An exposed β-strand poses a twofold chemical problem for a binder: its backbone needs hydrogen-bond partners in the correct register, while the side chains around it need shapes and polarities that complement their own. On the target studied here, a PD(D/E)XK endonuclease domain-containing protein from Natrialbaceae, such a strand lay among hydrophobic patches and charged residues. All complex structures, and all effects on binding inferred from them, were computed rather than measured.

The target sequence was: MSVADNADWGRTVETAACDRWPLEHVAGDDSPEWFDARTVAPIETPLASSPIAEEGTPVEVKACRRRYRGRYGRWWIRRENHERLLEAGGEYVLAVYDHAEGDVCRMALTSATTVDALVTSWWECGDGGRCADQYRQVPWTAAFDDLRGPGGR

The starting minibinder, of 83 residues, was: PPGLMYVYDPATGEIRPSLPPGQTTRQALALLRRIRETARDEAAYRAARDALLEQWARQEPDDPVDESGLTPAEREFLRERRR

Co-folded model of the target and the binder:
Amino acid sequence: MSVADNADWGRTVETAACDRWPLEHVAGDDSPEWFDARTVAPIETPLASSPIAEEGTPVEVKACRRRYRGRYGRWWIRRENHERLLEAGGEYVLAVYDHAEGDVCRMALTSATTVDALVTSWWECGDGGRCADQYRQVPWTAAFDDLRGPGGR
Amino acid sequence: PPGLMYVYDPATGEIRPSLPPGQTTRQALALLRRIRETARDEAAYRAARDALLEQWARQEPDDPVDESGLTPAEREFLRERRR
């Protein structure tokens, strides 16, 4: 997946997330680089007595393709950003889009703690010795089981 | 224990609670207890429980668990999954 393709869909998914939940995209010169949005009101659900997330909660929005070159898309998670989000009690929006259909297929709102359980190990960036940018690619099948289609697993 | 995911399907406009795939019976029971504790009323509890059951029932079953320490609601939850 090209960087340009990710950037275009990144903005599309961020817009969709901000339309669905009370989020404000964090832009501008002073924004922290470790999250994309924050809640501007509590995120509530009729299924619970307390909010899913309080106002002011940092939110990271991740998007990946449903399929790319015969494989399932993957969310790219940088360790340092993830750990900051965890410490802040932040949330993720995990999204899958279908580039060919031009649709966002699913978006999941979940805690950084939940995503931490999906990241089983960290991979090294570059030669690994002094690289501060450890990362993990998480396939969307770790979060959704109903988008695989015929022949997919 | 894993937390809930709140899954939005743009085609239906619905948000449903969900478990990540591959959750064990123990993790599903922990989530059921959390739904019981956080639901604002019985209708909300029942809706969340049924959505969880529907999603979890699509996953492959794991090994049986010891039911002797479970509440009647938890045993019924396991029974309904096996149906």

The binder's first strand paired with the target, Tyr6 and Tyr8 making backbone hydrogen bonds to target Leu109 and Met107. Its second strand and second helix met target Leu47, while its Asp9 and Arg58 formed salt bridges with target Arg106 and Asp145. Each mutant was made from, and compared with, the best design so far, termed the incumbent. All changes were in the binder.

Binding was evaluated for L4G/P61G, which was predicted to hurt it greatly. Binder Leu4 had hydrogen-bonded through its backbone to target Thr110, whereas binder Pro61 had no stable contact. The mutant could not be placed reliably on the target. Glycine retains the backbone groups, but its flexibility may have loosened the strand.

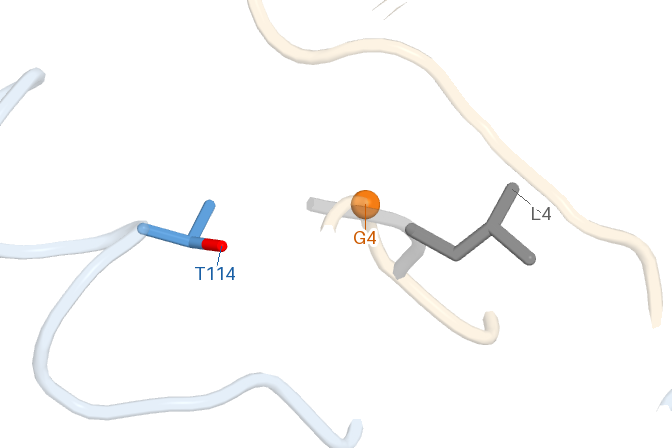
The L4G change beside target Thr114, with the old side chain in gray, the new residue in orange and the target in blue. The close-ups each come from a single predicted structure, whose polar contacts are dashed; the discussion ignores those that don't recur across predictions.

Introducing M5Q/Y8F gave looser predicted binding, with no dependable binding mode. Binder Met5 had rested against target Thr110 and Ala143, and binder Tyr8 against target Arg20, Trp21 and Met107. Either a polar amide at the first site or the loss of a hydroxyl at the second could have been responsible.

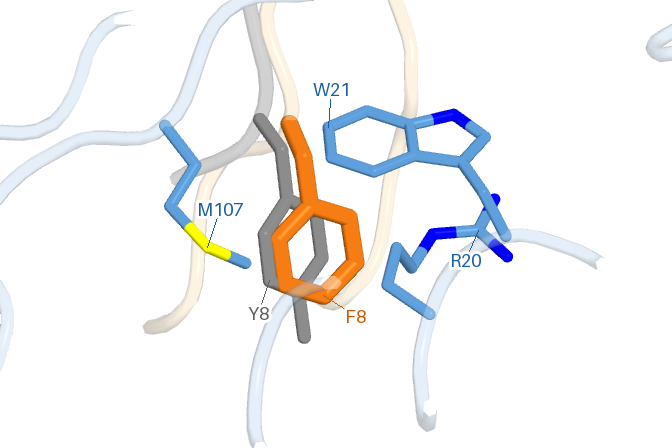
Y8F with target Arg20, Trp21 and Met107.

After V7W/P20F, modelled binding moved downward. Binder Val7 had packed against target Phe144, and binder Pro20 had only grazed the surface around target Leu118 and Ala142. Two large rings may have been difficult to accommodate, although the mutant's placement was too uncertain to show this.

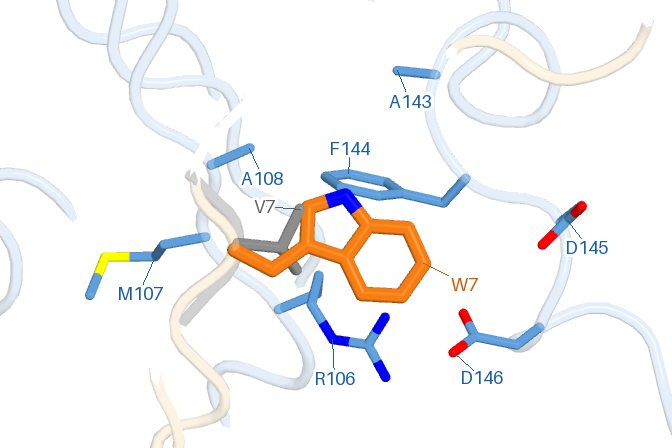
V7W among target residues including Arg106, Ala108 and Phe144.

With M5L/Y6H in place, the binder was predicted to bind better. Binder Leu5 kept methionine's contact with target Ala143 and exchanged Thr110 for Ala108. Binder His6 preserved the packing against target Ile52 and the backbone bond to Leu109, and now packed against Leu109 too; binder Pro10 also gained target Cys105. The more compact side chains may have seated the strand more closely, though neither could be credited alone. This mutant became the incumbent.

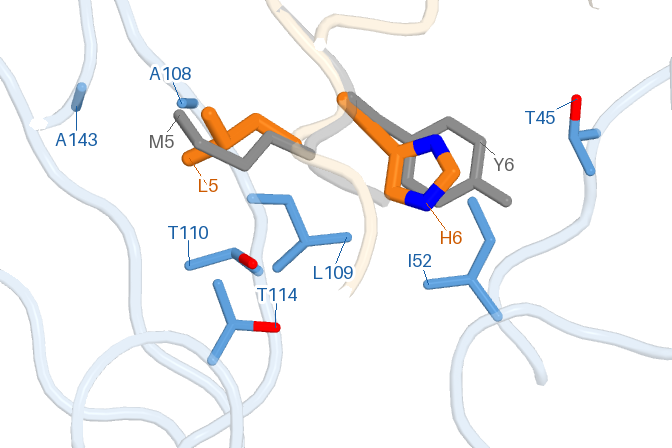
M5L/Y6H with target Ile52, Ala108, Leu109, Thr110 and Ala143.

Versus the incumbent, P17V/T38F/A39H was computed to bind worse. Binder Val17 still met target Leu47 and binder residue 39 remained peripheral, but Phe38 lost the backbone bond that threonine had made with target Ser49. The binder shifted, gaining a salt bridge from its Arg16 to target Asp146 while its Ala44 and Arg58 parted from target Leu47 and Asp145. The losses apparently outweighed the gain.

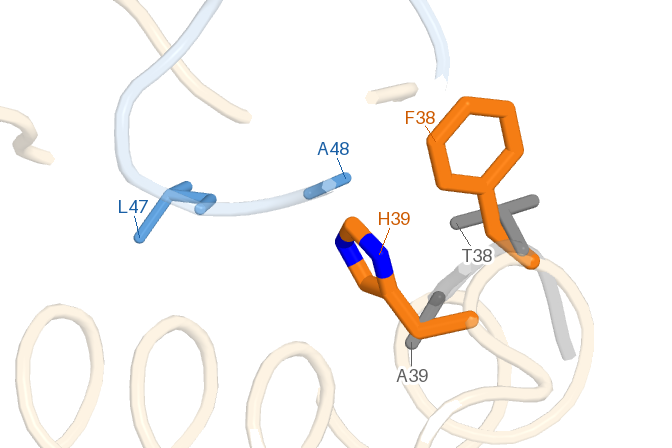
T38F/A39H near target Leu47 and Ala48, with the old binder superimposed on the new pose.

Evaluation of L4A/Y8S predicted serious harm to binding, and no well-defined complex emerged. Alanine could in principle keep the backbone bond to target Thr110, but serine was probably too short to cover target Arg20, Trp21 and Met107 as tyrosine had.

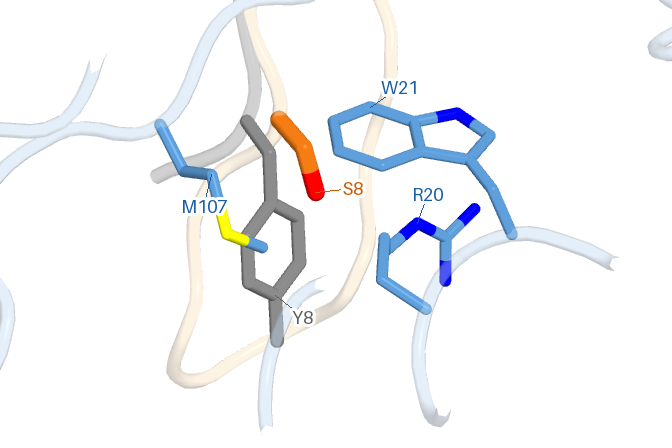
Y8S beside target Arg20, Trp21 and Met107.

When L5R/V7H/D9S was introduced, predicted binding became far looser and the binder's position uncertain. Arginine brought a charge where leucine had met target Ala108 and Ala143, histidine replaced the small valine against target Phe144, and serine could not reproduce the aspartate's salt bridge to target Arg106. Any of these might have been costly.

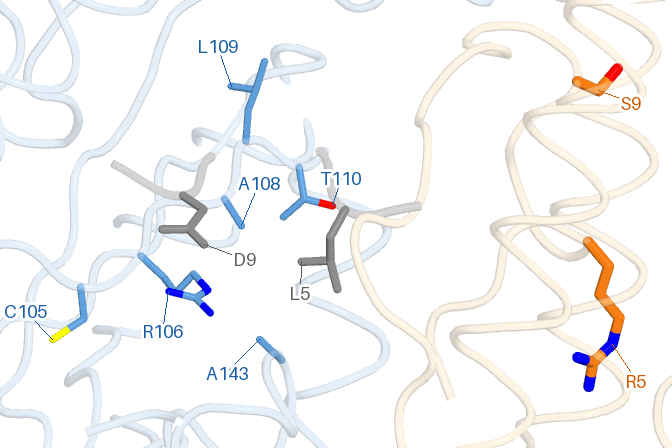
L5R/D9S, overlaid on the earlier pose, with target Arg106, Ala108 and Ala143.

Modelled binding after P17F/Q55R moved sharply downward, leaving no trustworthy arrangement of the two chains. Binder Pro17 had lain against target Leu47, and binder Gln55 had hydrogen-bonded to target Asp145. Arginine might have been expected to suit that aspartate, so the earlier contacts offered no clear explanation.

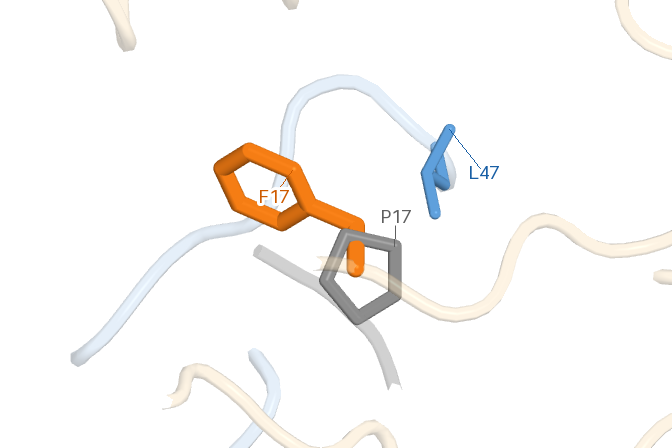
P17F next to target Leu47.

Carrying G3A/L4F/Y8D, the binder was expected to bind far worse, and its orientation was unresolved. Binder Gly3 and Leu4 had made backbone hydrogen bonds to target Thr114 and Thr110, which added bulk may have disturbed. Aspartate also lacked the nonpolar surface that tyrosine had presented to target Trp21 and Met107, whatever its attraction to nearby Arg20.

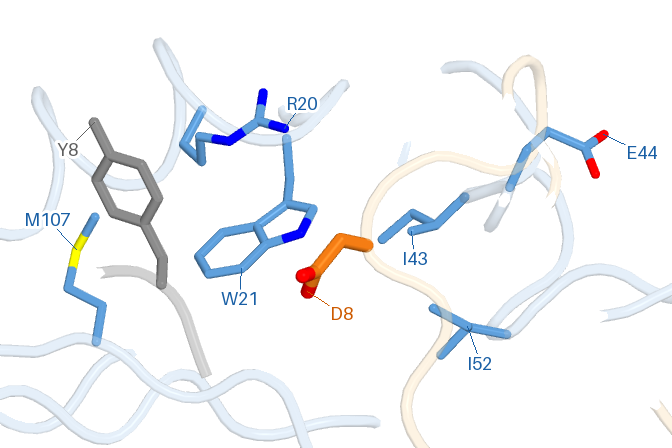
Y8D, overlaid on the earlier pose, with target Arg20, Trp21 and Met107.

Against the incumbent, H6F/P17L/A39S was predicted to bind far worse, with no settled placement. Binder His6 had contacted target Ile52 and Leu109, and binder Pro17 target Leu47, while binder Ala39 was marginal. Greater hydrophobicity beside hydrophobic partners was evidently insufficient; histidine's polarity or proline's rigidity may have mattered.

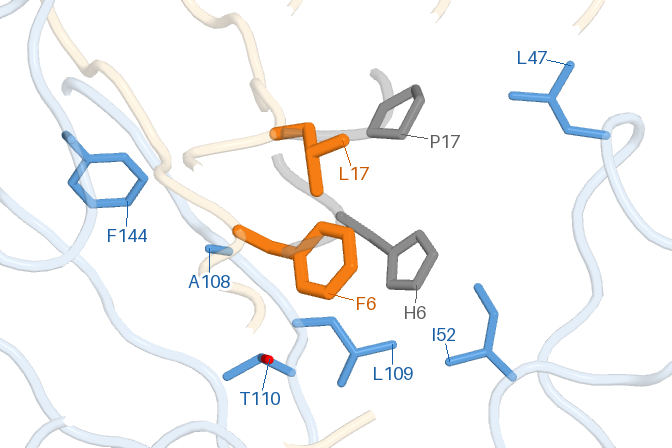
H6F/P17L, overlaid on the earlier pose, with target Leu47, Ile52 and Leu109.

Binding was assessed for Y8R/Q55L/R58Y, which hurt it severely in the prediction. Besides replacing the ring against target Arg20, Trp21 and Met107, this mutant removed the side chains that gave target Asp145 a hydrogen bond and a salt bridge. That carboxylate may have been left poorly partnered, but no reliable structure was obtained.

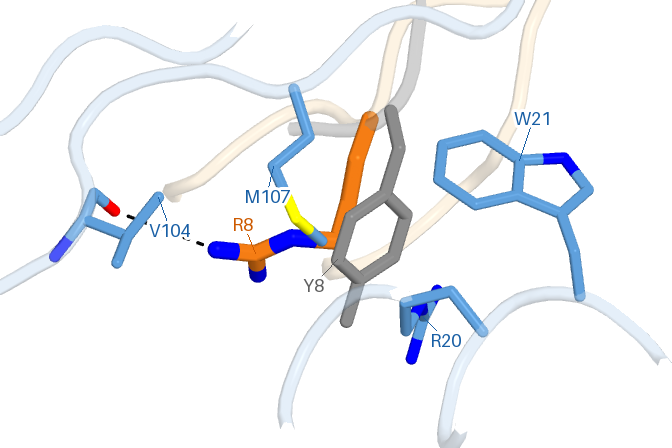
Y8R with target Arg20, Trp21, Val104 and Met107.

Introducing V7T/Y8K/P61G gave tighter predicted binding. Binder Thr7, similar in shape to valine, met target Ala108 instead of Phe144. Binder Lys8 gave up tyrosine's packing and backbone bond with target Met107, but still lay against Arg20 and Trp21 and hydrogen-bonded to the Arg20 backbone, as suits a hydrocarbon chain ending in an amine. Binder residue 61 again had no stable contact.

The binder also shifted, bringing its Pro1 onto target Thr45 and Ile52 and moving its Pro2 from target Ala117 to Thr113, while its His6 and Asp9 lost packing against target Leu109 and Arg106. The benefit may have arisen from this rearrangement as a whole, and all three changes passed into the incumbent.

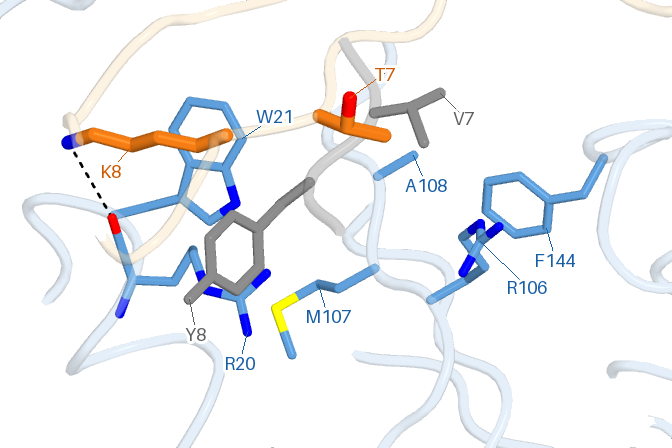
V7T/Y8K with target Arg20, Trp21, Met107, Ala108 and Phe144.

After K8Y/P20T/T38F, modelled binding fell steeply relative to the new incumbent. Binder Tyr8 recovered target Met107, Thr20 packed against target Leu118, and Phe38 met target Ala48 while bonding through its backbone to Ser49. However, the binder moved and its Pro1 and Pro2 left target Thr45, Ile52 and Thr113. These mixed effects did not explain so large a decline.

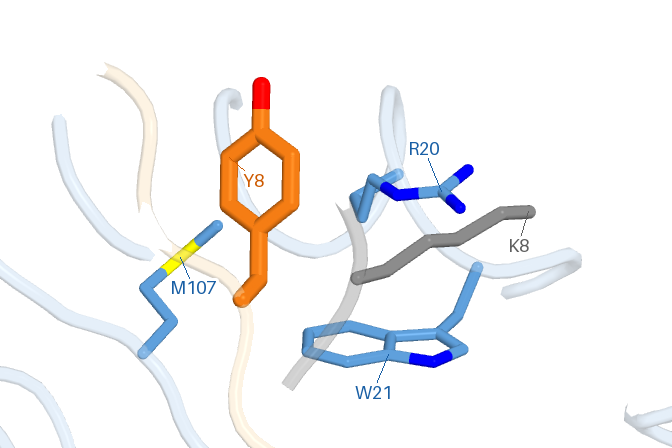
K8Y beside target Arg20, Trp21 and Met107.

With K8Y/G13E/P17V in place, the binder was predicted to bind far worse. Its Tyr8 again paired with target Met107, residue 13 still had no lasting contact, and Val17 kept target Leu47. A shift gave binder Asp9 a salt bridge to target Arg106 but separated binder Pro1, Leu4 and Thr7 from target Thr45, Leu47 and Ala108. Replacing both glycine and proline may have altered the second strand's conformation.

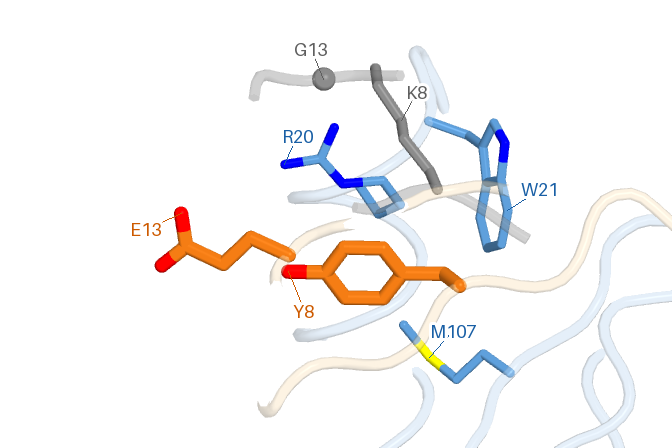
K8Y/G13E with target Arg20, Trp21 and Met107.

Versus the incumbent, K8Y/P17V/P20T was computed to bind far worse. Binder Tyr8 regained target Met107 and Val17 retained target Leu47, but Thr20 only brushed target Leu118 and Ala142. The repositioned binder lost its Pro1 contacts and the packing of its Thr7 against target Ala108. Proline at position 17 may have supplied a backbone constraint that valine could not.

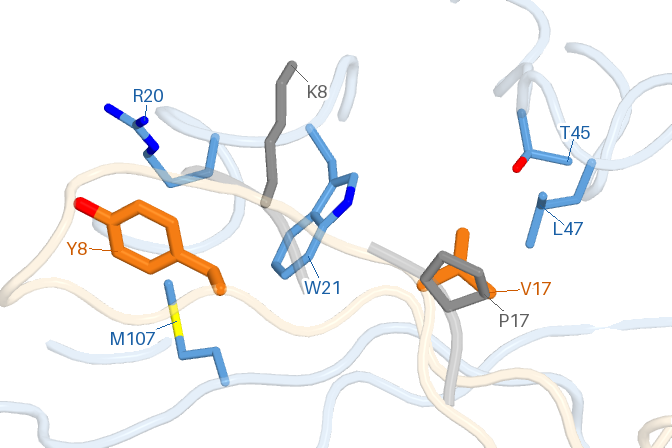
K8Y/P17V with target Arg20, Trp21, Thr45, Leu47 and Met107.

Binding was evaluated for L4K/L5K/H6S, which was predicted to weaken it greatly, and no credible complex resulted. The binder's two leucines had covered target Leu47, Ala108, Thr110 and Ala143, a largely nonpolar surface probably ill suited to adjacent charges. Serine also removed the ring that had hydrogen-bonded to target Thr45 and packed against Ile52.

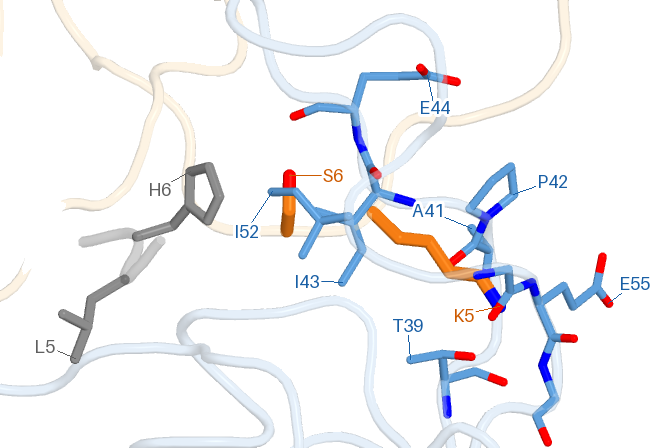
L5K/H6S, overlaid on the earlier pose, with target residues including Ile43, Glu44 and Ile52.

Introducing H6W/T7L/A39T made predicted binding much looser and left the binding mode undefined. Binder Ala39 had no persistent contact, so suspicion fell on the strand, where larger side chains may have crowded the sites of His6, against target Thr45 and Ile52, and Thr7, against target Ala108.

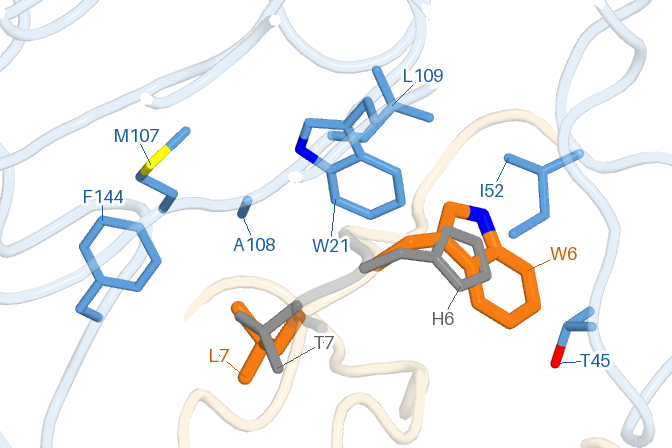
H6W/T7L with target Thr45, Ile52, Ala108, Leu109 and Phe144.

Following H6Y/P17M/Q55Y, modelled binding moved far downward. Binder Tyr6 kept target Ile52 and the backbone bond to Leu109 but lost histidine's interactions with Thr45, perhaps because its longer ring placed the polar group differently. Binder Met17 still met target Leu47, whereas binder residues 4 and 55 left it, Tyr55 merely skimming target Asp145. Binder Pro1 also disengaged as the complex shifted.

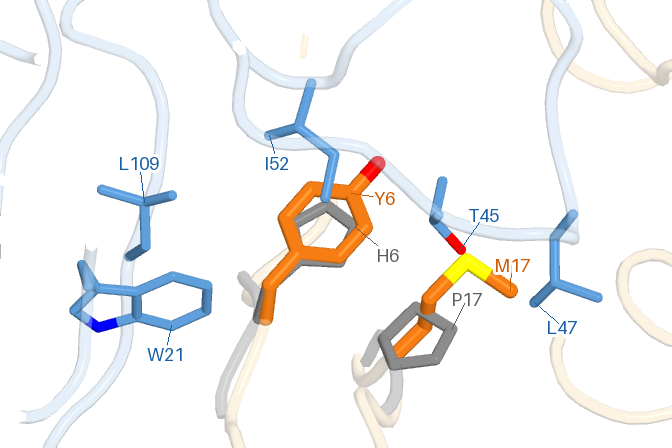
H6Y/P17M with target Thr45, Leu47, Ile52 and Leu109.

With K8Y/P20T/P21V in place, the binder was predicted to bind better, and this mutant became the incumbent. Binder Pro21 had lain along target residues 142 to 145; Val21 packed against Ala142 and Asp145 and added a backbone hydrogen bond with Ala142, plausibly through the amide hydrogen that proline lacks. Binder Thr20 settled against target Leu118, and Tyr8 traded lysine's bond to target Arg20 for pairing with Met107. As the binder shifted, its Pro1 contacts were lost, its Pro2 returned to target Ala117, and its Thr7 reached target Arg106 and Phe144. K8Y/P20T had fared far worse alongside T38F or P17V, which pointed towards P21V without isolating it, since those other changes may themselves have been harmful.

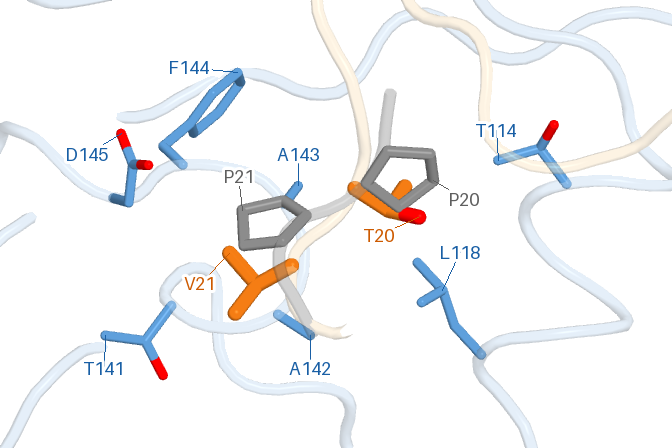
P20T/P21V with target Leu118, Ala142, Ala143, Phe144 and Asp145.

This mutant was the best design overall. It differed from the start by M5L/Y6H/V7T/P20T/P21V/P61G, position 8 having reverted to tyrosine, and was predicted to bind far better than the start, through a confidently modelled interface.

Its sequence was: PPGLLHTYDPATGEIRPSLTVGQTTRQALALLRRIRETARDEAAYRAARDALLEQWARQEGDDPVDESGLTPAEREFLRERRR

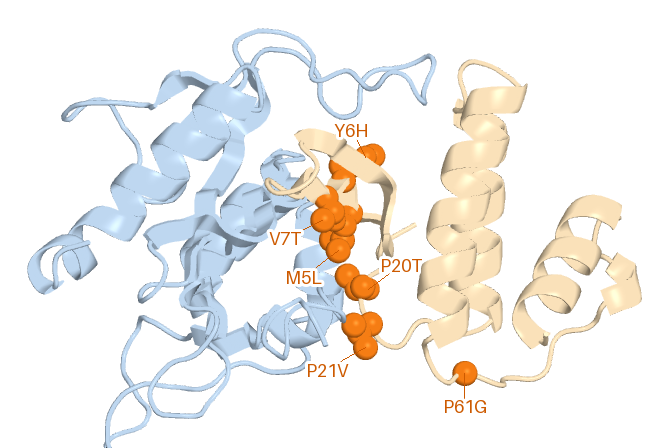
The final complex, with the target in pale blue, the binder in pale orange and the side chains differing from the start as orange spheres.

Taken together, the predictions favored a binder whose strand, at positions 4 to 8, hydrogen-bonded to target Thr110, Leu109 and Met107. They preferred leucine at binder positions 4 and 5, a compact polar ring at 6 against target Ile52, and a small β-branched residue at 7. Position 8 was best served by a side chain able to lie along target Arg20 and Trp21, tyrosine or lysine depending on the accompanying changes. Around the strand, the favored binder kept Pro17 on target Leu47, Thr38 and Arg40 on the target loop containing Ser49, and Asp9 and Arg58 opposite target Arg106 and Asp145. It also placed Thr20 against target Leu118 and paired the backbone of Val21 with target Ala142.

The predictions disfavored mutants with polar or charged residues at binder position 5, larger residues at 7, short polar residues at 8, or replacements of Leu4, Pro17 or Thr38. Because every mutant combined changes, these preferences remained inferences about combinations rather than rules for single residues.